Target, a phage tail assembly protein from Enterobacteriaceae: MSFPDNKIEITLDFPYTTLAGVEIEKIVMRSPTVRDRLLRKKDKRDDMEADIHMIANMCGLESEDLMNMEGCDYLRLERQFNVFLTPVIARKKAKS

Starting binder, a nanobody (VHH): EVQLVESGGGLVQAGGSLRLSCVASGITVSTAALAWYRQPPGNERDWVATINRFEILYADSVKGRFTVSRDNAKNTLYLQMNSLEPEDTATYYCWDIRKDIWGQGTLVTVSS

Predicted complex (target, then binder):
């Protein structure tokens, strides 16, 4: 098994069209960088808004692009977000 | 202001139990991604456990002896430590993984 992965592809259970009219079926989420972590620490928005912003950026999207996503698919992104922020050893246990 | 404050550390004999608390301010414990880490004297911080709203994960060295829980009404994270061993001696920290905020730590000393 190749290891570690710093990107993951998530096929949505409910593909959707963004407010800008872009159809989204799959999301590629990268792991956060030191810059992402620093920006999250400085982010003064409500926690939900700040998390959505960081997750969107990790997916190569803007927060607005996630607004029409089904909540269950968003929770899958949030789970992966949590996985990327934990030590690699903990990630193996989460998958098992 | 955003902070995490650990308490409940102390001296305990091997085989004993302690419960550590981490009281959060400006962080909602029910939805946060939080972790317990420990730093043995003269060593690096080692991962102990992680809790988020999807799962709870434990390091092999503490599995079955330590239990993470939270009290959402008190906005507090707990670490129940049972069957303590001298190797568990460390300063214990709670950590908000997303915000990258650490508490000050609480010292646990397990005597043989």
């Amino acid at each position: 098994m190749s290891f570690p992965d710093n990107k993951i592809e998530i096929t949505l259970d409910f593909p959707y069209t963004t407010l800008a009219g872009v159809e989204i079926e799959k999301i590629v989420m990268r792991s956060p960088t030191v810059r992402d972590r620093l920006l999250r620490k400085k982010d003064k928005r409500d926690d939900m808004e700040a998390d959505i912003h960081m997750i969107a950026n990790m997916c190569g999207l803007e927060s607005e692009d996630l607004m029409n996503m089904e909540g269950c698919d968003y929770l899958r992104l949030e789970r992966q977000f949590n996985v990327f922020l934990t030590p690699v050893i903990a990630r193996k246990k989460a998958k098992s | 202001e955003v902070q995490l404050v650990e308490s409940g550390g102390g001296l305990v004999q091997a085989g004993g139990s302690l419960r550590l608390s981490c009281v959060a301010s400006g962080i909602t414990v029910s939805t946060a991604a939080l972790a317990w880490y420990r730093q043995p004297p003269g060593n690096e911080r080692d991962w102990v456990a992680t809790i988020n709203r999807f799962e709870i994960l434990y390091a092999d060295s503490v599995k079955g002896r330590f239990t993470v829980s939270r009290d959402n009404a008190k906005n507090t994270l707990y670490l129940q430590m049972n069957s303590l061993e001298p190797e568990d001696t460390a300063t214990y920290y709670c950590w908000d993984i997303r915000k990258d905020i650490w508490g000050q730590g609480t010292l646990v000393t397990v005597s043989s």

The site was largely helical. The binder's CDR2 lay along the target from L75 to A94, flanked by framework residues W47 and D60, while CDR3 met the target's charged R37, D47, D51 and E78 and its hydrophobic F81 and L85. All structures and outcomes here were computed predictions, with no experimental check. Numbering is sequential along each chain and follows no antibody scheme. Each variant was made from the best design so far, called the parent.

## Variant 1: A59W and K99W

With A59W in CDR2 and K99W in CDR3, predicted affinity fell sharply. In the parent, A59 only grazed target K93, while K99 formed a salt bridge with target D47. The variant could not be placed reliably. The lost charge or the bulk of either tryptophan may have been responsible, and neither edit was kept.

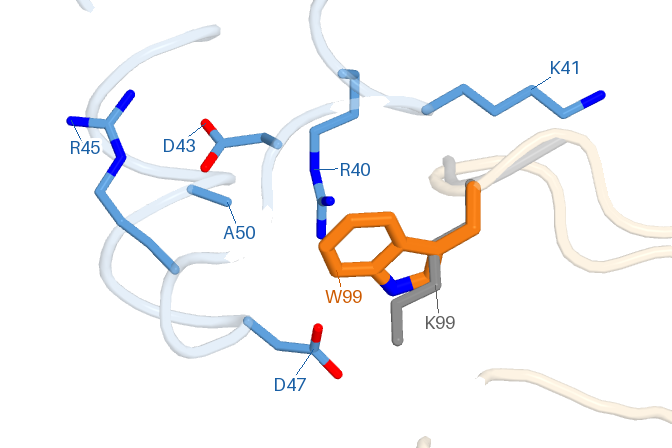
K99W overlaid on the parent's pose, with the old side chain gray, the new one orange and target residues, including R40, K41 and D47, blue. The close-ups each come from a single predicted structure, whose polar contacts are dashed; the text goes by what most predictions agree on, which may be fewer bonds.

## Variant 2: Y58L

Compared with the parent, the binder carrying Y58L in CDR2 showed little change in predicted affinity. Binder residue 58 hydrogen-bonded to target K93 through its backbone, which leucine did too, so the ring appeared dispensable. Binder R98 lost contact with target L85 at no evident cost. The parent stayed.

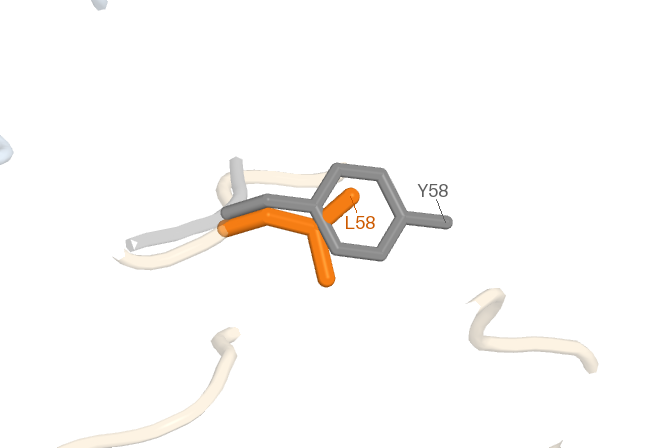
Y58L, with no target residue near enough to be drawn.

## Variant 3: N52L and I97V

Predictions placed N52L in CDR2 with I97V in CDR3 about level with the parent. Leucine rested against target N82 as asparagine had. Valine preserved the hydrophobic contact with target L85, though the backbone hydrogen bond to target R37 disappeared. Binder F54 left target L75, E78 and R79, while binder R53 settled against the first two and binder A33 met target N82. These shifts may have offset one another. The edits were not carried forward.

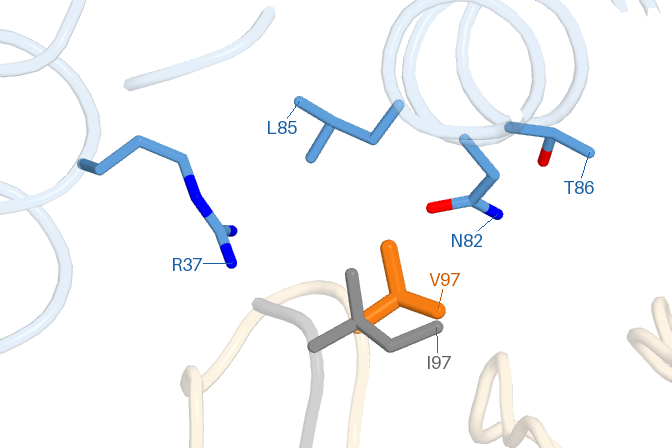
I97V beside target R37, N82, L85 and T86.

## Variant 4: F54Y and E55G

With F54Y and E55G made in CDR2, binding was expected to be far poorer. The parent's F54 lay against target L75, E78 and R79, and its E55 paired with the charge of that same arginine. No dependable pose emerged for the variant. Tyrosine added a polar hydroxyl, while glycine removed a side chain and may have loosened the loop, but their effects could not be separated. Both were dropped.

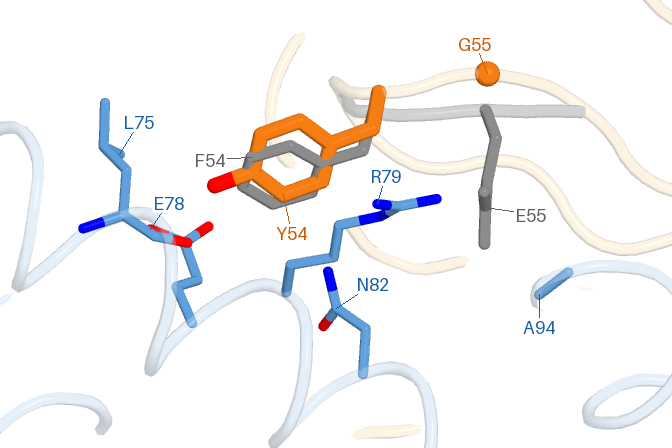
F54Y and E55G overlaid on the parent's pose, near target L75, E78 and R79.

## Variant 5: R98K

With R98K present in CDR3, the binder's modelled hold tightened greatly. Arginine had formed salt bridges with target D51 and E78, hydrogen-bonded to N82 and leaned on F81 and L85. Lysine retained the D51 bridge and the hydrophobic contacts, gave up E78 and N82, and came against target R40.

Nearby, binder D100 moved from target R37 to K41, binder R53 added packing against target E78, binder K99 drew near the like charge of target R40, and binder F54 left target L75. Lysine's smaller charged tip may have let CDR3 seat better, although the contacts alone did not explain so large a gain. This variant became the parent.

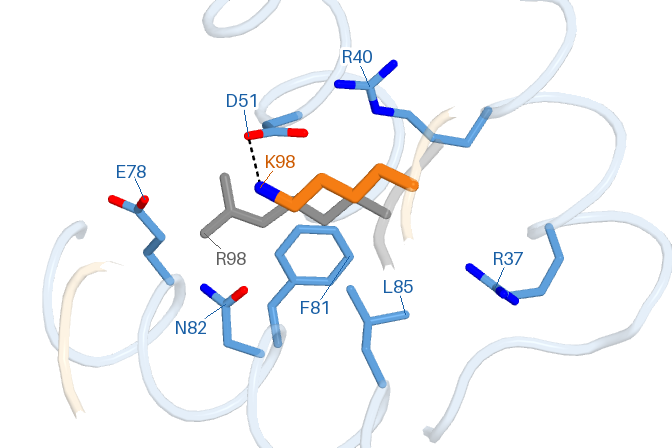
R98K among target R40, D51, E78, F81, N82 and L85.

## Variant 6: E55S

When the binder carried E55S in CDR2, its predicted affinity dropped steeply. Glutamate had formed a salt bridge with target R79, and the serine variant had no trustworthy placement. Short and uncharged, serine probably offered too little to replace that interaction. The R98K parent stayed.

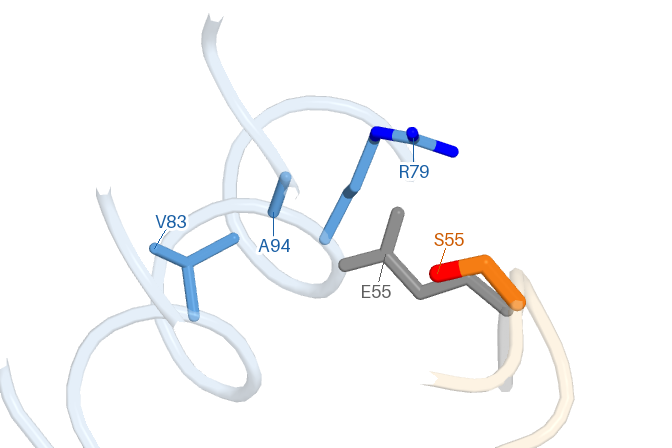
E55S overlaid on the parent's pose, near target R79, V83 and A94.

## Variant 7: T28S and Y58D

Relative to the parent, T28S in CDR1 with Y58D in CDR2 left computed affinity about the same. Binder residue 28 made no lasting contact in either form. Aspartate at 58 kept the backbone hydrogen bond to target K93 and added a salt bridge to it, and binder F54 regained target L75. The new ion pair may have done little more than repay the cost of displacing water. Neither edit was kept.

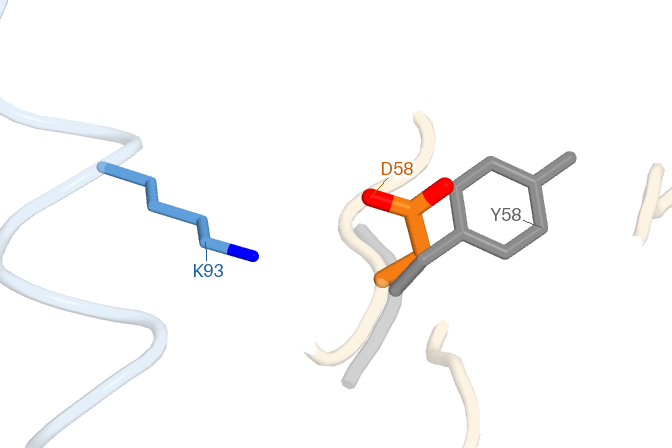
Y58D beside target K93.

## Variant 8: F54W

F54W in CDR2 ranked far below the parent in predicted binding. Tryptophan kept phenylalanine's contacts with target E78 and R79 and also reached L75. However, binder N52 lost its packing against target N82, as did binder R53 against target E78. The larger ring seemed to gain contact at its neighbours' expense, and it was discarded.

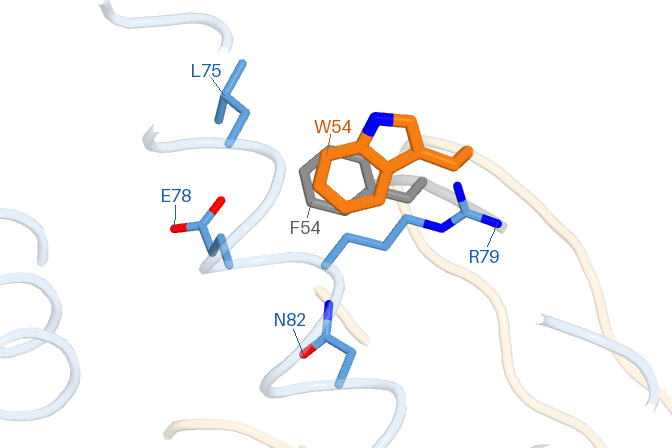
F54W against target L75, E78, R79 and N82.

## Variant 9: K98R and D100E

Once K98R and D100E were made in CDR3, binding was predicted to be much poorer. Arginine recovered its links to target E78 and N82 but lacked lysine's packing against R40 and L85. The longer acid at binder position 100 paired with target R37 in place of K41, and binder I97 lost its backbone hydrogen bond to target R37. The result agreed with variant 5 in favoring lysine, though the share due to D100E was unknown. The parent stayed.

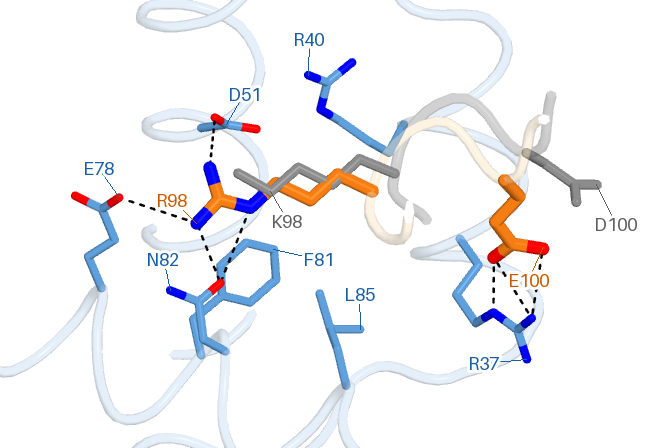
K98R and D100E among target R37, R40, D51, E78 and N82.

## Variant 10: F54M

With F54M in CDR2, the modelled grip loosened greatly. The parent's phenylalanine had rested on target E78 and R79, whereas the variant could not be positioned with confidence. Methionine is hydrophobic but flexible, and it probably made a poor substitute for a flat ring lying across those side chains. It was not kept.

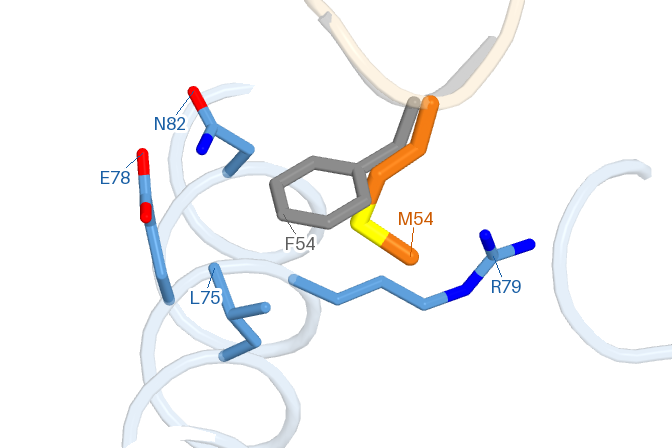
F54M overlaid on the parent's pose, near target L75, E78 and R79.

## Variant 11: F54I

With F54I at the same position, predicted affinity fell sharply. No reliable pose remained to show whether anything replaced the ring's contacts with target E78 and R79. Isoleucine branches near the backbone and has a shorter reach, which suggested that shape mattered beyond hydrophobicity. The binder kept F54.

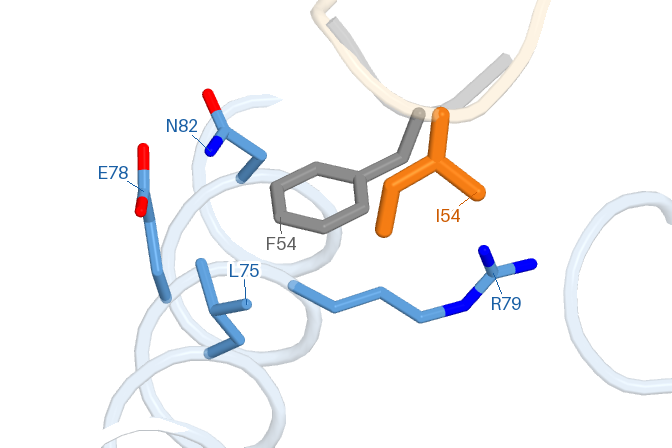
F54I overlaid on the parent's pose, beside target E78, R79 and N82.

## Variant 12: F54N

Against the parent, the F54N binder showed a large loss of predicted affinity. Its placement was uncertain. Small, polar asparagine was unlikely to cover the aliphatic stems of target E78 and R79 as phenylalanine could. The edit was dropped.

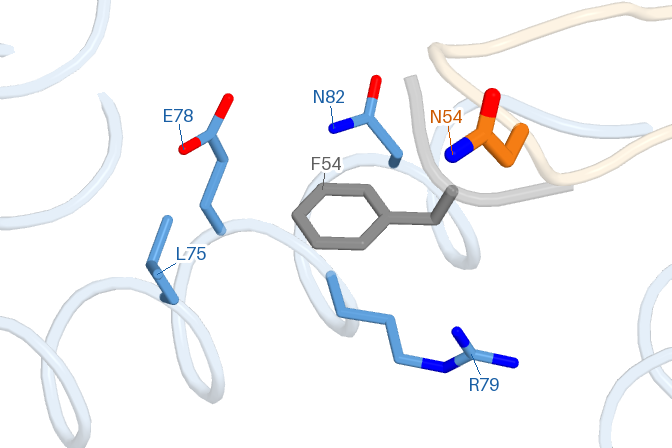
F54N overlaid on the parent's pose, with target L75, E78, R79 and N82.

## Variant 13: K98D

Predictions put K98D in CDR3 far below the parent. Lysine had paired with target D51 and lain against R40, F81 and L85, and the variant found no convincing pose. Aspartate would have faced that target acid with a like charge and offered less hydrocarbon for packing, both plausible reasons for the loss. Lysine stayed.

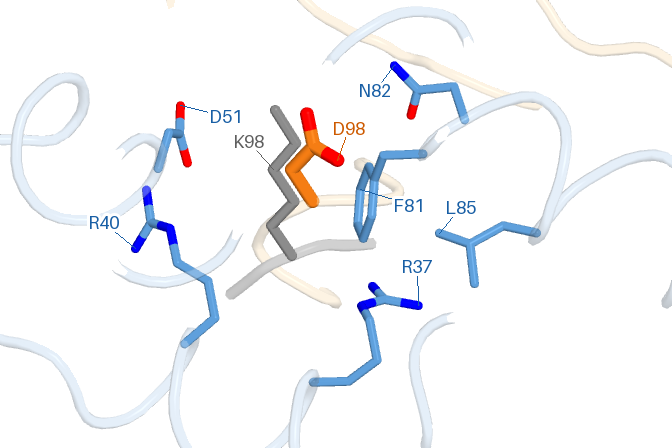
K98D among target R40, D51, F81 and L85.

## Variant 14: K99Q

With K99Q made in CDR3, binding was expected to be much weaker. Lysine had formed a salt bridge with target D47 despite the nearby positive charge of target R40. Neutral glutamine only brushed target R40, K41 and D47. The attraction was apparently worth more than relief from the repulsion, and the edit was not kept.

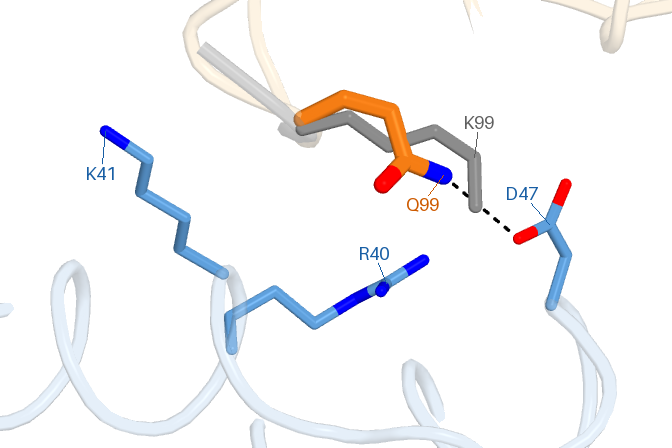
K99Q beside target R40, K41 and D47.

## Variant 15: R53N

With R53N present in CDR2, the binder's predicted hold slackened greatly. Arginine had both lain against target E78 and formed a salt bridge with it. The variant had no dependable pose, probably because asparagine lacked the reach and charge for that role. The parent was unchanged.

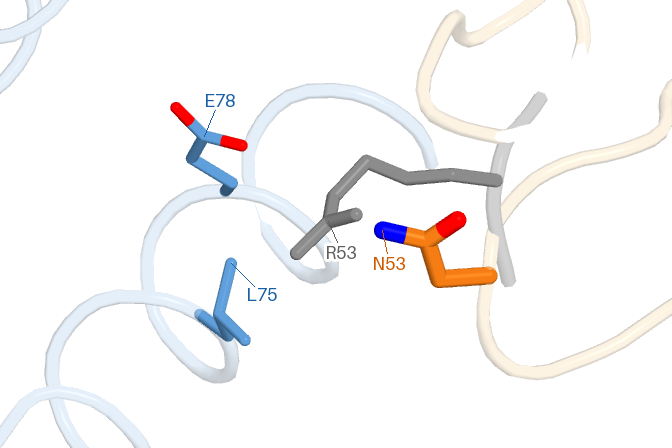
R53N near target L75 and E78.

## Variant 16: E55F and K99R

When the binder carried E55F in CDR2 and K99R in CDR3, its predicted affinity rose. Phenylalanine traded the salt bridge with target R79 for packing across target R79, N82, V83, T86 and A94. Arginine, like lysine, paired with target D47 and sat close to R40. Binder F54 also regained target L75, and binder L57 met target K93.

The contacts suggested that the new ring covered a partly hydrophobic patch that serine had been too small to fill. Neither edit was tried alone, however, so the gain belonged to the pair. Both joined R98K in the new parent.

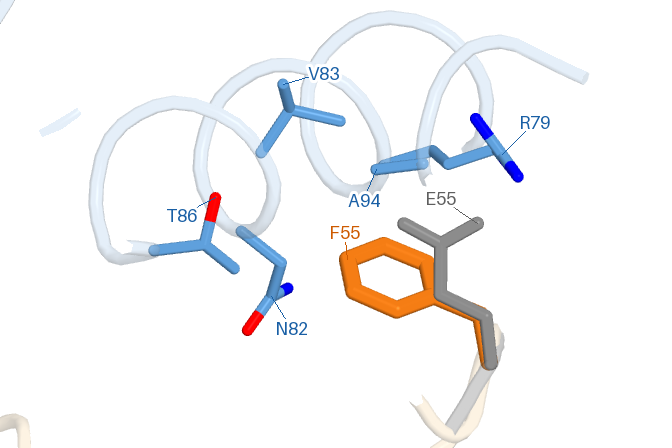
E55F against target R79, N82, V83, T86 and A94.

## Variant 17: N52Y

Compared with the new parent, N52Y in CDR2 brought a large loss of computed affinity. Asparagine had sat against target N82, and the variant could not be placed reliably. Since leucine had been tolerated here in variant 3, tyrosine's bulk seemed a likelier cause than removal of the amide. The edit was dropped.

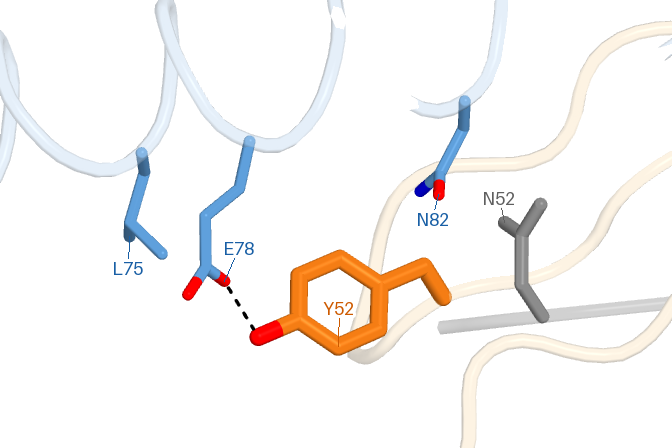
N52Y near target L75, E78 and N82.

## Variant 18: F54M

F54M, now beside F55 in the binder's CDR2, ranked far below the parent in predicted binding. The ring at 54 had covered target L75, E78 and R79, and methionine again left the pose uncertain. An aromatic neighbour apparently could not compensate, so the parent stayed.

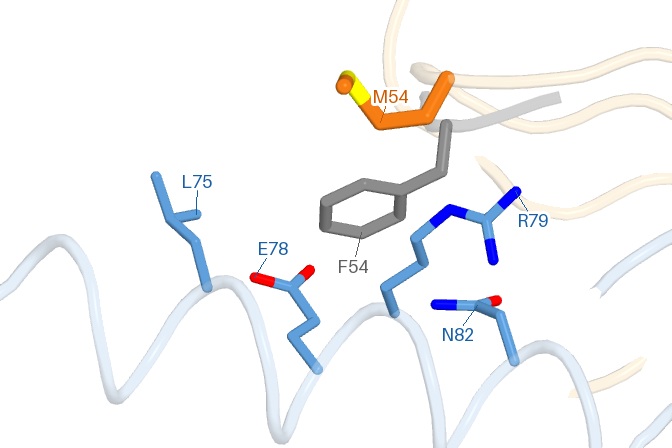
F54M overlaid on the parent's pose, among target L75, E78, R79 and N82.

## Variant 19: I97Y and K98S

With I97Y and K98S made in CDR3, binding was predicted to be far poorer. The parent's I97 had touched target L85 and hydrogen-bonded through its backbone to target R37, while its K98 supplied the salt bridge to target D51 and the surrounding packing. No convincing pose emerged. Tyrosine may have crowded the site, serine may have left it unfilled and the acid unpaired, or both. Neither was kept.

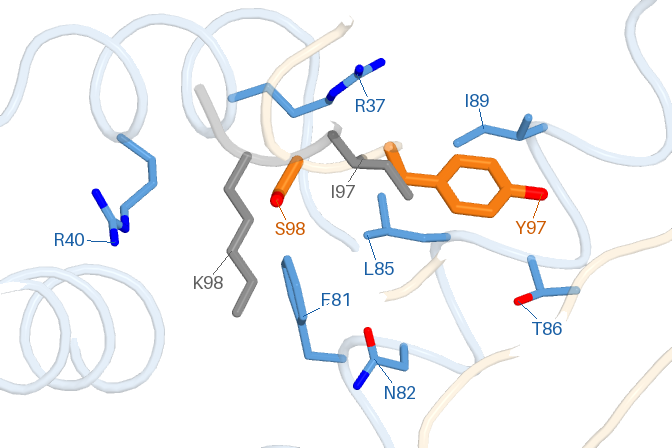
I97Y and K98S among target R37, R40, F81 and L85.

## Final design

The best design was variant 16, carrying E55F, R98K and K99R, and it was predicted to bind far better than the start.

Final sequence: EVQLVESGGGLVQAGGSLRLSCVASGITVSTAALAWYRQPPGNERDWVATINRFFILYADSVKGRFTVSRDNAKNTLYLQMNSLEPEDTATYYCWDIKRDIWGQGTLVTVSS

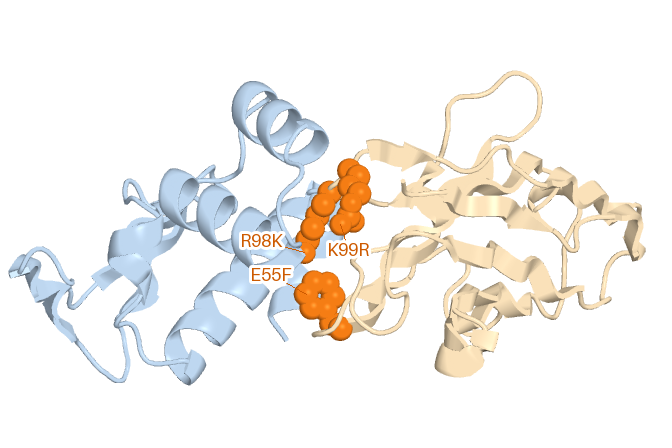
The final complex, with the target pale blue, the binder pale orange and side chains that differ from the start as orange spheres.

## What the target wanted

In the binder's CDR2, the predictions favored R53 paired with target E78, and F54 lying over target L75, E78 and R79. Every replacement of F54 fared badly, whether larger, aliphatic or polar. Binder position 55 appeared to need a side chain that reached the target, either glutamate for target R79 or, in the best design, phenylalanine across the patch around target V83. The predictions argued against very small residues there and against a bulky ring at 52, whereas 58, which bound through its backbone, was tolerant.

In CDR3, they favored lysine at 98, even over arginine, to meet target D51, F81 and L85, and a positive side chain at 99 for target D47. An acid at 98 or a neutral residue at 99 was predicted to weaken binding greatly. An aliphatic residue at 97 seemed to suit target L85, and binder D100 paired with target K41, though neither position was edited alone. Binder W47 on target P87 and A90, and binder L57 and D60 at target K93, completed the modelled interface and were never varied.